# Minibinder design against a DUF1840 domain-containing protein

The site on this DUF1840 domain-containing protein from Uliginosibacterium sp. poses a problem of mixed chemistry. Small hydrophobic patches lie among glutamines, threonines and charges of both signs, so a binder has to cover nonpolar surface without stranding the polar groups beside it. All structures and effects on binding described here are computed, and none has been tested experimentally.

Target sequence: MLTTFTSKADADVIMFGDVASQILALLGKDPQDAQGILTLEQLPAALARLQQVAEQNRRESAVTAARVEDDEDERIHAHDTAVNLAQRIVPLQDMLRRALQAQTPVIWRNTGQRNG

Starting design, a 67-residue helical minibinder: SDASLRKILRYLLRYKKEVKAAGDAKKAKTLKKDIEHFLEFLEDQGFDRVIKEMREAYRELKAFANA

Computed backbone of the complex, before any changes:
């Protein structure tokens, strides 16, 4: 699944797979919807939620890296799959911040969500 | 799909009623901007029924917010 976030104030932000689904759910959206909107009223809470998610991810990634450190193959795999969620959502955080400042909503779309 | 667009429509129309009932002109102006951008998205996809309902909601909020 590929999720594209669009704002008049910014370039598109693209997210993939389970990360995109998790973020949509955390923002109170249904990842199964083909598209949706983050309204101006929803943007402050959405931005705050992303900041919380990024902070928790930074803490969890540090713990995971420490635990996997003594297994080279597992450490390499864990590092790749845990490519920092906090870093992945920075462009979306910036988009929401700029959208709020510009007073424009964010529309998101899902593509490639078919299983079949 | 049409289902997700209708879900957005229902949400925005419900919120419009709440904003008008509360008499909140500031939220009416921000909701009007939400509807404007959603209309631009809809026009690219040709969903006439949803477009007509959103245009009506836009006009109502514009009049309310400027009153």
């Amino acid at each position: 699944m590929l999720t594209t976030f669009t704002s008049k104030a910014d370039a598109d932000v693209i997210m993939f797979g389970d990360v995109a689904s998790q973020i949509l759910a955390l923002l109170g959206k249904d990842p199964q919807d083909a598209q949706g909107i983050l309204t101006l009223e929803q943007l402050p809470a959405a931005l705050a939620r992303l900041q919380q998610v990024a902070e928790q991810n930074r803490r969890e990634s540090a713990v995971t890296a420490a635990r996997v450190e003594d297994d080279e193959d597992e450490r390499i795999h864990a590092h790749d799959t845990a490519v920092n969620l906090a870093q992945r959502i920075v462009p979306l955080q910036d988009m929401l911040r700029r959208a709020l400042q510009a007073q424009t909503p964010v529309i998101w779309r899902n593509t490639g969500q078919r299983n079949g | 799909s049409d289902a997700s667009l209708r879900k957005i429509l229902r949400y925005l129309l419900r919120y419009k009623k709440e904003v008008k009932a509360a008499g909140d002109a500031k939220k009416a102006k921000t909701l009007k901007k939400d509807i404007e951008h959603f209309l631009e998205f809809l026009e690219d996809q040709g969903f006439d029924r949803v477009i007509k309902e959103m245009r009506e909601a836009y006009r109502e909020l514009k009049a309310f917010a400027n009153a």

At the start, the binder's helix 1 runs along the target's Asp33 to Ile37 and reaches its Glu41 and Gln42. Helix 2 covers the target's Leu40, Pro105 and Ile107. Every edit below is to the binder.

Step 1. Ser4Tyr + Lys27Arg + Glu40Asp changes three polar contact residues. Ser4 rests on the target's Asp33 and Ala34 and hydrogen-bonds to its Gln35, while Lys27 and Glu40 form salt bridges with the target's Glu41 and Lys8, respectively. These edits are predicted to leave the binder holding the target far less tightly, and they are dropped. No reliable bound structure emerges. Tyrosine may be too bulky, or aspartate too short, but the effects cannot be separated.

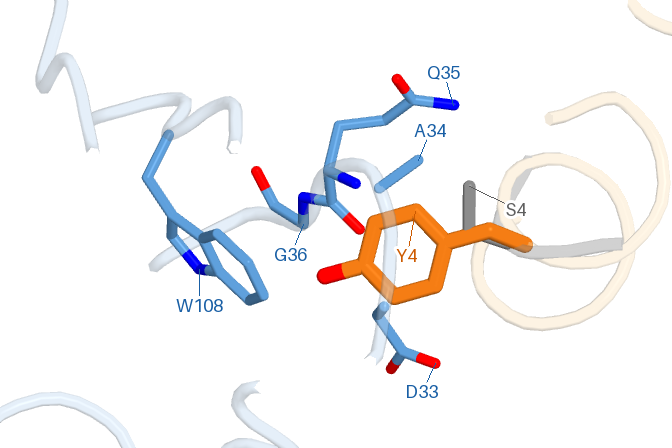
Ser4Tyr is overlaid on the earlier pose near target Asp33, Ala34 and Gln35, with the old side chain gray, the new one orange and the target blue. Dashes in these pictures mark polar contacts in a single prediction; only those that persist from model to model count as bonds in the text.

Step 2. In Tyr15Arg + Asp34Ser + His37Glu, the outgoing Tyr15 hydrogen-bonds to the target's Glu41. Asp34 touches the target's Thr39 and Leu40 and bonds to the Leu40 backbone, and His37 lies against the target's Lys8, Thr104 and Pro105, bonding to Thr104. This mutant is expected to bind more avidly than the starting design, and it becomes the best design so far. Arg15 forms a salt bridge with Glu41, which the binder's Lys27 gives up. Ser34 keeps the backbone bond and touches Thr39 and Pro105, while Glu37 stays against Lys8 and Pro105 but loses Thr104. Elsewhere, the binder's Ser1 loses its bond to target Gln35, its Ser4 gains one to the Gln35 backbone, and its Gln45 bonds to target Arg109. Better charge matching is a plausible cause, though no single edit can be credited.

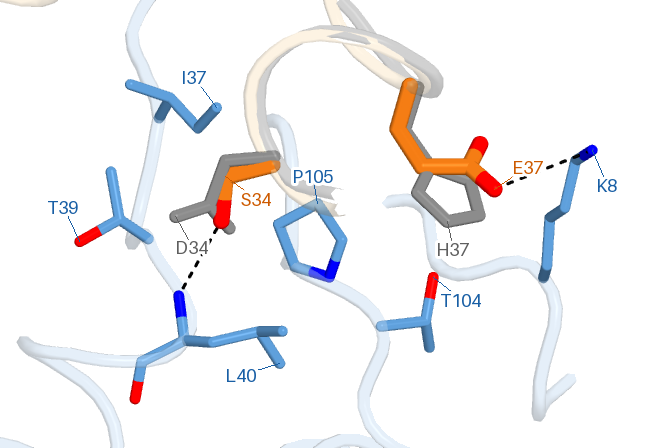
His37Glu and Asp34Ser are shown with target Lys8, Thr39, Leu40, Thr104 and Pro105.

Step 3. Lys33Met takes the charge off a helix 2 side chain that lies against the target's Leu40 and Gln103. The variant's modeled engagement with the target fades sharply, so Lys33 stays. The model cannot place this binder with confidence. Methionine would seem to suit a leucine neighbor, and the contacts do not explain the loss.

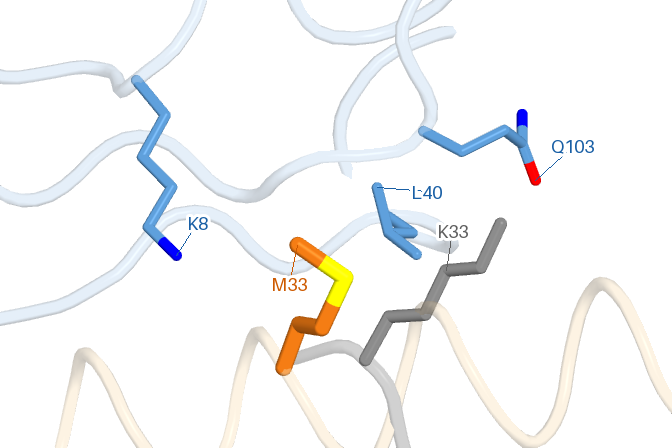
Lys33Met is shown with target Lys8, Leu40 and Gln103.

Step 4. Ala25Lys + Arg55Lys + Ala57Val alters one position in helix 2 and two in helix 3, none in steady contact with the target. Predicted affinity goes down, and the edits are set aside. The binding mode becomes uncertain. Any cause is probably indirect, perhaps valine's weaker preference for helices.

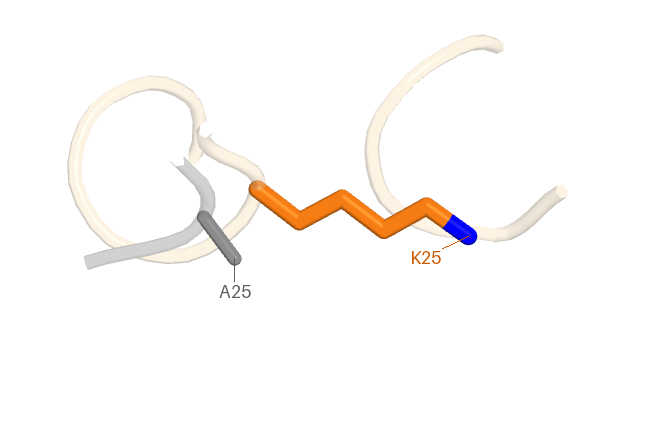
Ala25Lys is shown with no target residue close enough to draw.

Step 5. Arg15Trp puts a large aromatic in place of the helix 1 arginine that pairs with the target's Glu41. Set against the best design so far, the variant is predicted to be a much weaker binder, and Arg15 stays. No dependable complex is found. Tryptophan cannot form the salt bridge, and as the only edit it points to the value of that charge pair.

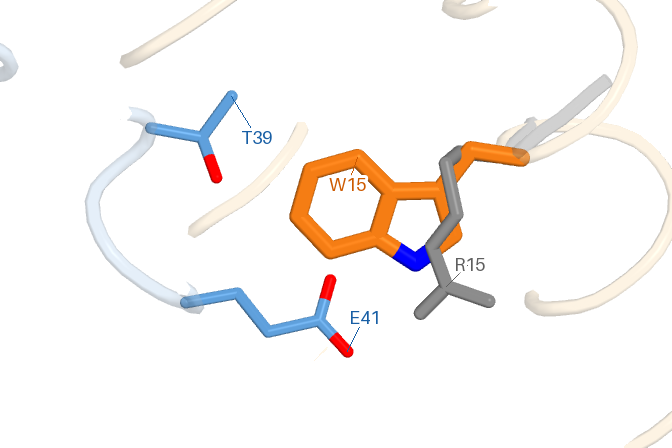
Arg15Trp is overlaid on the earlier pose beside target Thr39 and Glu41.

Step 6. Ser4Glu + Glu40Asp replaces the serine that touches the target's Asp33 and bonds to its Gln35, and shortens the glutamate paired with its Lys8. With these edits, the binder is expected to bind far less avidly, and neither is kept. Its placement is unresolved. Glu4 would bring negative charge close to Asp33, but Glu40Asp also appears in step 1 and could contribute to both losses.

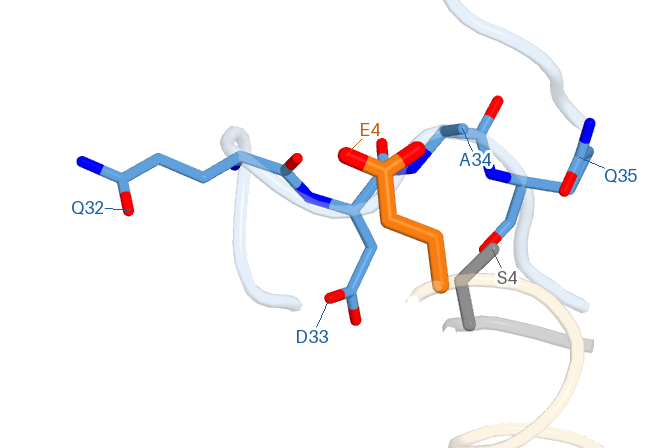
Ser4Glu is overlaid on the earlier pose near target Asp33, Ala34 and Gln35.

Step 7. Arg15Asp reverses the charge facing the target's Glu41. The edit is predicted to leave the binder gripping the target much less tightly, and it is discarded. The model settles on no clear arrangement. Repulsion between two carboxylates is a likely reason, and with step 5 this suggests a preference for a long, positive side chain here.

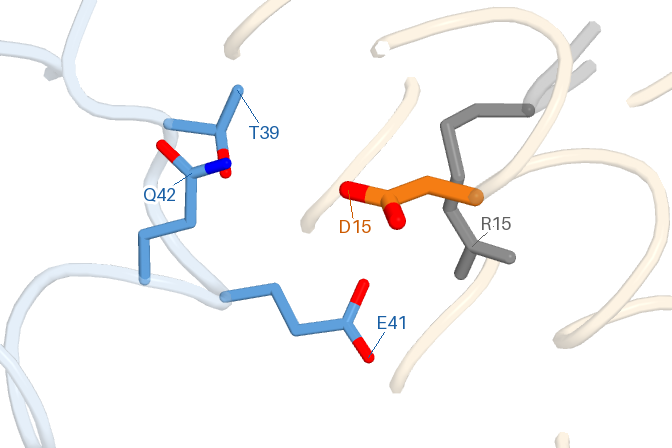
Arg15Asp is shown with target Thr39, Glu41 and Gln42.

Step 8. Lys7Leu + Tyr11Phe makes helix 1 less polar, where Lys7 forms a salt bridge with the target's Asp33 and Tyr11 hydrogen-bonds to its Gln42. The mutant is expected to bind far less avidly than the best design so far, which stands. No trustworthy pose results. Each edit removes the group that makes the bond, so either could account for the drop.

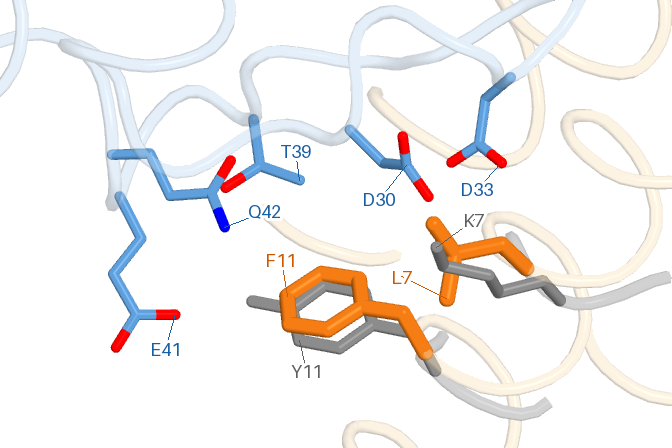
Tyr11Phe and Lys7Leu are overlaid on the earlier pose near target Asp30, Asp33, Glu41 and Gln42.

Step 9. Ser4Met + Lys33Met replaces the serine bonded to the target's Gln35 and the lysine lying on its Leu40 and Gln103. Computed engagement with the target fades steeply, and the pair is dropped. The complex is poorly defined. Met4 lacks serine's hydroxyl, but Lys33Met alone gives a large predicted loss in this background, so little is learned about position 4.

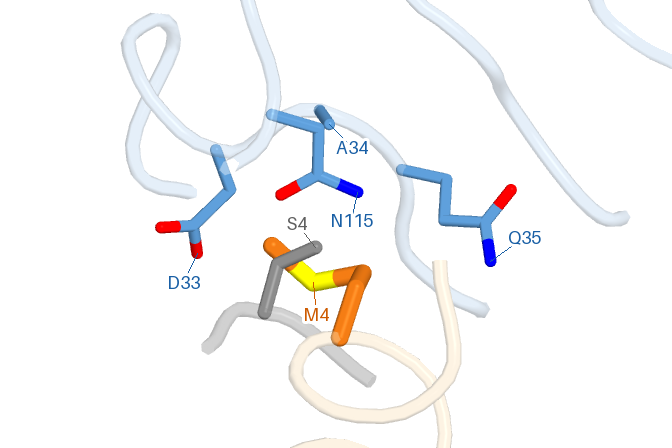
Ser4Met is shown with target Asp33, Ala34 and Gln35.

Step 10. Tyr11Asp + Glu37Leu changes the tyrosine bonded to the target's Gln42 and the glutamate resting on its Lys8 and Pro105. Predicted affinity goes down a long way, and both old residues stay. The binder finds no convincing position. Aspartate may be too short to reach Gln42, and leucine offers Lys8 no countercharge.

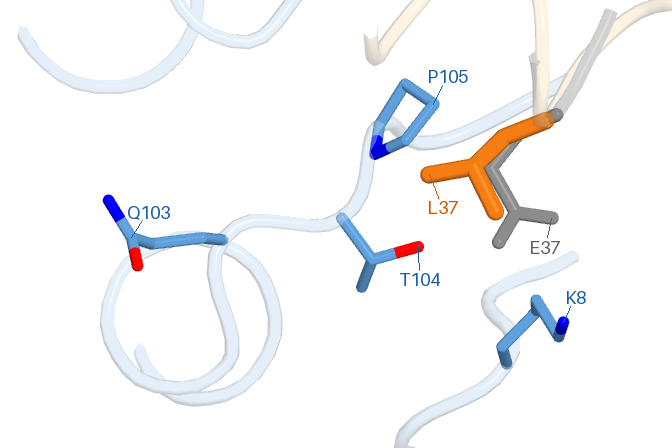
Glu37Leu is shown with target Lys8, Gln103, Thr104 and Pro105.

Step 11. Ala25Lys + Phe47Ala edits a helix 2 alanine with no steady target contact and a loop phenylalanine that only grazes the target's Gln35. The variant is a stronger binder in the prediction and becomes the best design so far. Neither new residue holds a contact. The binder's Ser1 regains its backbone bond to Gln35, while Ser4 loses its bond to that residue's backbone and Gln45 lets go of target Arg109. Trimming the loop side chain may let the binder settle differently, but the contacts give no clear explanation, and Ala25Lys also appears in the loss at step 4.

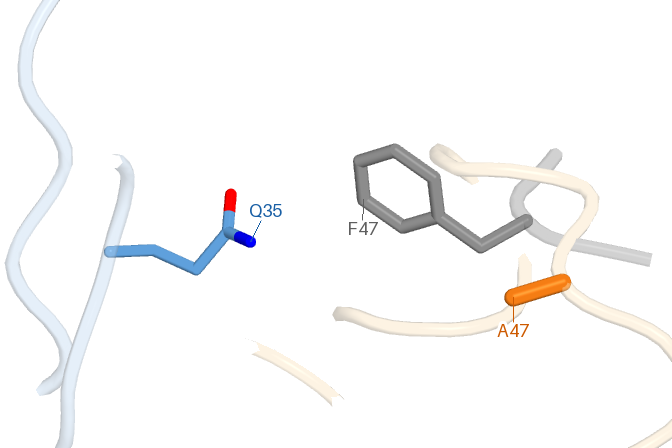
Phe47Ala is shown with target Gln35.

Step 12. Lys33Met + Arg49Glu combines an edit at the lysine on the target's Leu40 with a charge reversal in helix 3, where Arg49 has no steady contact. With these edits, the binder is predicted to bind less avidly, and the pair is not kept. Met33 touches the target's Leu40 and Gln103, and Glu49 makes no lasting contact. Methionine can thus fit here, and the contacts leave the decline unexplained.

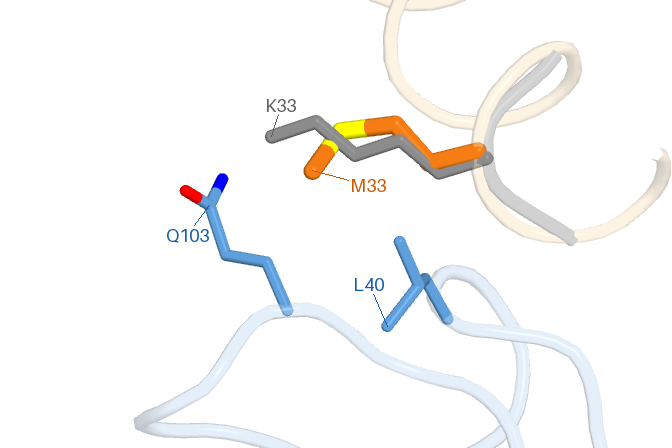
Lys33Met is shown with target Leu40 and Gln103.

Step 13. Lys33Met is now made alone in the step 11 design, where the lysine touches the target's Leu40. It is expected to leave the binder attached far less tightly, and it is not adopted. The bound structure is unreliable. Comparison with step 12 suggests that Arg49Glu softens the loss.

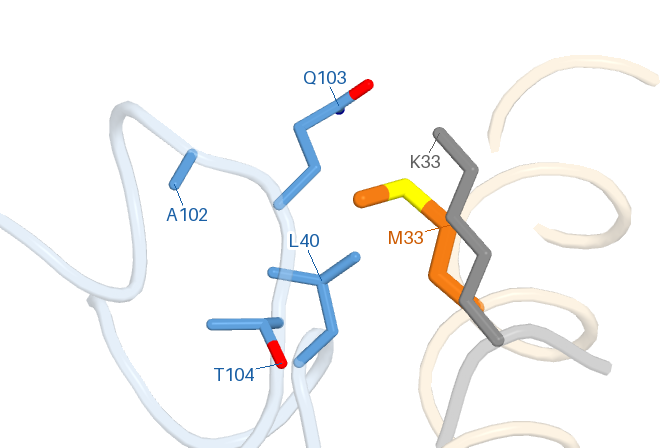
Lys33Met is overlaid on the earlier pose near target Leu40, Gln103 and Thr104.

Step 14. Lys7Asn + Phe41Trp replaces the lysine paired with the target's Asp33 and enlarges the helix 2 ring that sits on the target's Gln35, Ile107 and Arg109. The mutant is predicted to bind much less avidly than the best design so far and is dropped. The model cannot dock it convincingly. Asparagine gives up the salt bridge, as leucine does in step 8, and tryptophan may overfill the space.

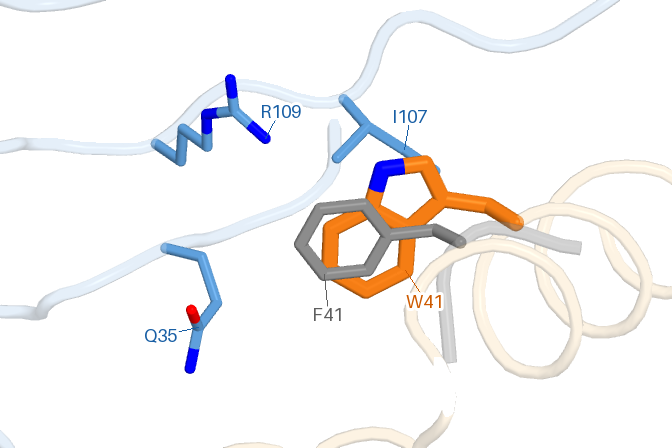
Phe41Trp is overlaid on the earlier pose with target Gln35, Ile107 and Arg109.

Step 15. Lys33Met + Ile51Val changes the lysine on the target's Leu40 and trims a helix 3 residue with no steady target contact. Modeled engagement fades greatly, and neither edit is carried forward. No firm binding mode appears. The result resembles Lys33Met alone, with no sign that Val51 compensates.

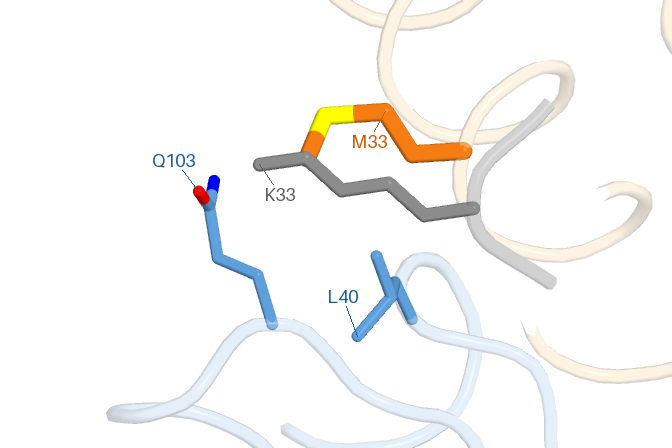
Lys33Met is shown beside target Leu40 and Gln103.

Step 16. Lys33Met + Val50Ile joins the same edit at the Leu40 contact to a slight enlargement in helix 3, again at a residue without steady contact. Predicted affinity goes down sharply, and the step 11 design stands. The pose is again uncertain, so Ile50 apparently does not offset Met33 either.

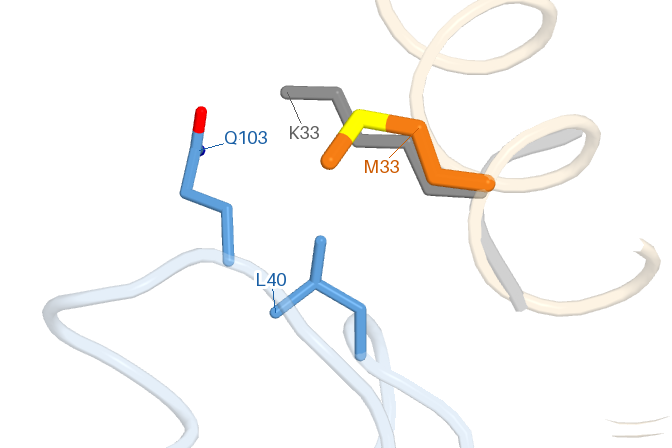
Lys33Met is overlaid on the earlier pose beside target Leu40 and Gln103.

Step 17. Lys32Met + Lys33Met replaces adjacent helix 2 lysines, of which only Lys33 steadily touches the target, at Leu40. The variant is predicted to be a stronger binder and becomes the best design so far. Met33 lies on Leu40, while Met32 makes no steady contact. Since only Lys32Met separates this from step 13, it is what turns the outcome around when Met33 is present. It may act through the binder's own packing or charge balance, but the contacts do not say.

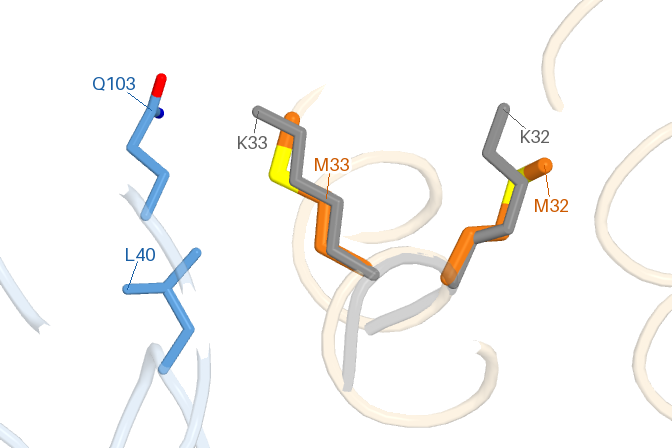
Lys33Met and Lys32Met are shown with target Leu40 and Gln103.

Step 18. Arg49Glu, on its own, reverses a helix 3 charge that has no steady partner on the target. With this edit, the binder is expected to bind more avidly, and the edit is kept. Glu49 also makes no lasting contact. The effect is presumably indirect, perhaps through less crowding of positive charge on this lysine- and arginine-rich binder, which would also fit steps 12 and 13.

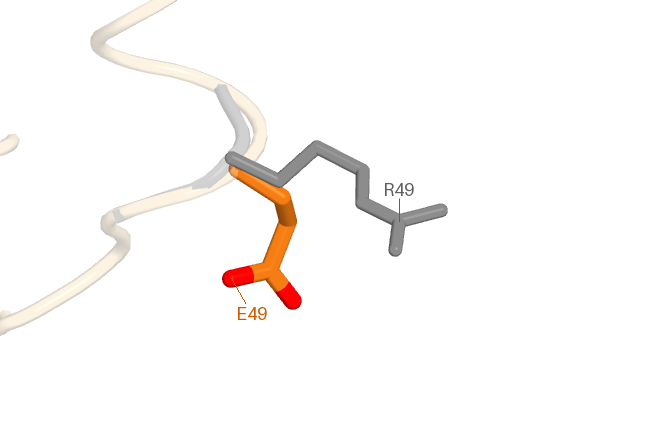
Arg49Glu is shown with no target residue close enough to draw.

The best design overall comes from step 18 and carries Tyr15Arg + Ala25Lys + Lys32Met + Lys33Met + Asp34Ser + His37Glu + Phe47Ala + Arg49Glu. It is predicted to bind far better than the start, with a confidently modeled interface.

Final design: SDASLRKILRYLLRRKKEVKAAGDKKKAKTLMMSIEEFLEFLEDQGADEVIKEMREAYRELKAFANA

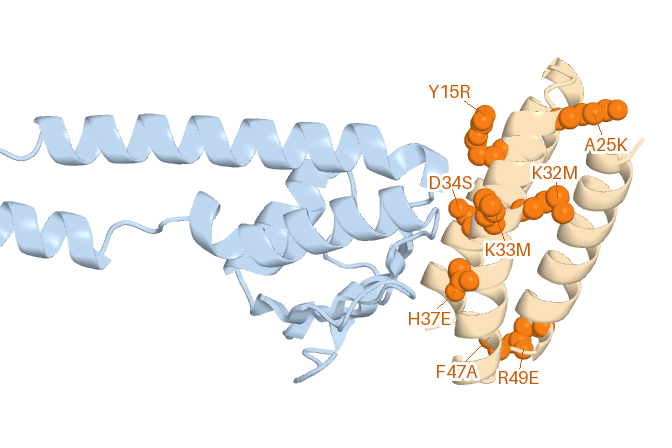
The whole final complex shows the target in pale blue, the binder in pale orange and the side chains that differ from the start as orange spheres.

The predictions favor a binder that answers the target's polar groups while covering its hydrophobic patches. On helix 1, the clearest preference is for arginine at 15 facing target Glu41, where tryptophan and aspartate are each strongly disfavored. The models also support keeping a small hydroxyl at 4 for target Gln35, a positive charge at 7 for target Asp33 and tyrosine at 11 for target Gln42, though these are only tested alongside other edits. The binder's Leu5 and Ile8, never varied, supply nonpolar cover over the target strand from Gln35 to Ile37.

On helix 2, the favored design has Thr30 and Met33 over target Leu40, with Met33 also reaching target Gln103, and Ser34 bonded to the Leu40 backbone. Its Glu37 now forms the salt bridge with target Lys8, and its Phe41 sits on target Gln35, Ile107 and Arg109. The predictions argue against Met33 without Met32, and more tentatively against larger residues at 4 and 41, aspartate at 40, and nonpolar replacements for the charged contacts at 7 and 37. They also favor Glu49, which, like Met32, helps in the models without steadily touching the target.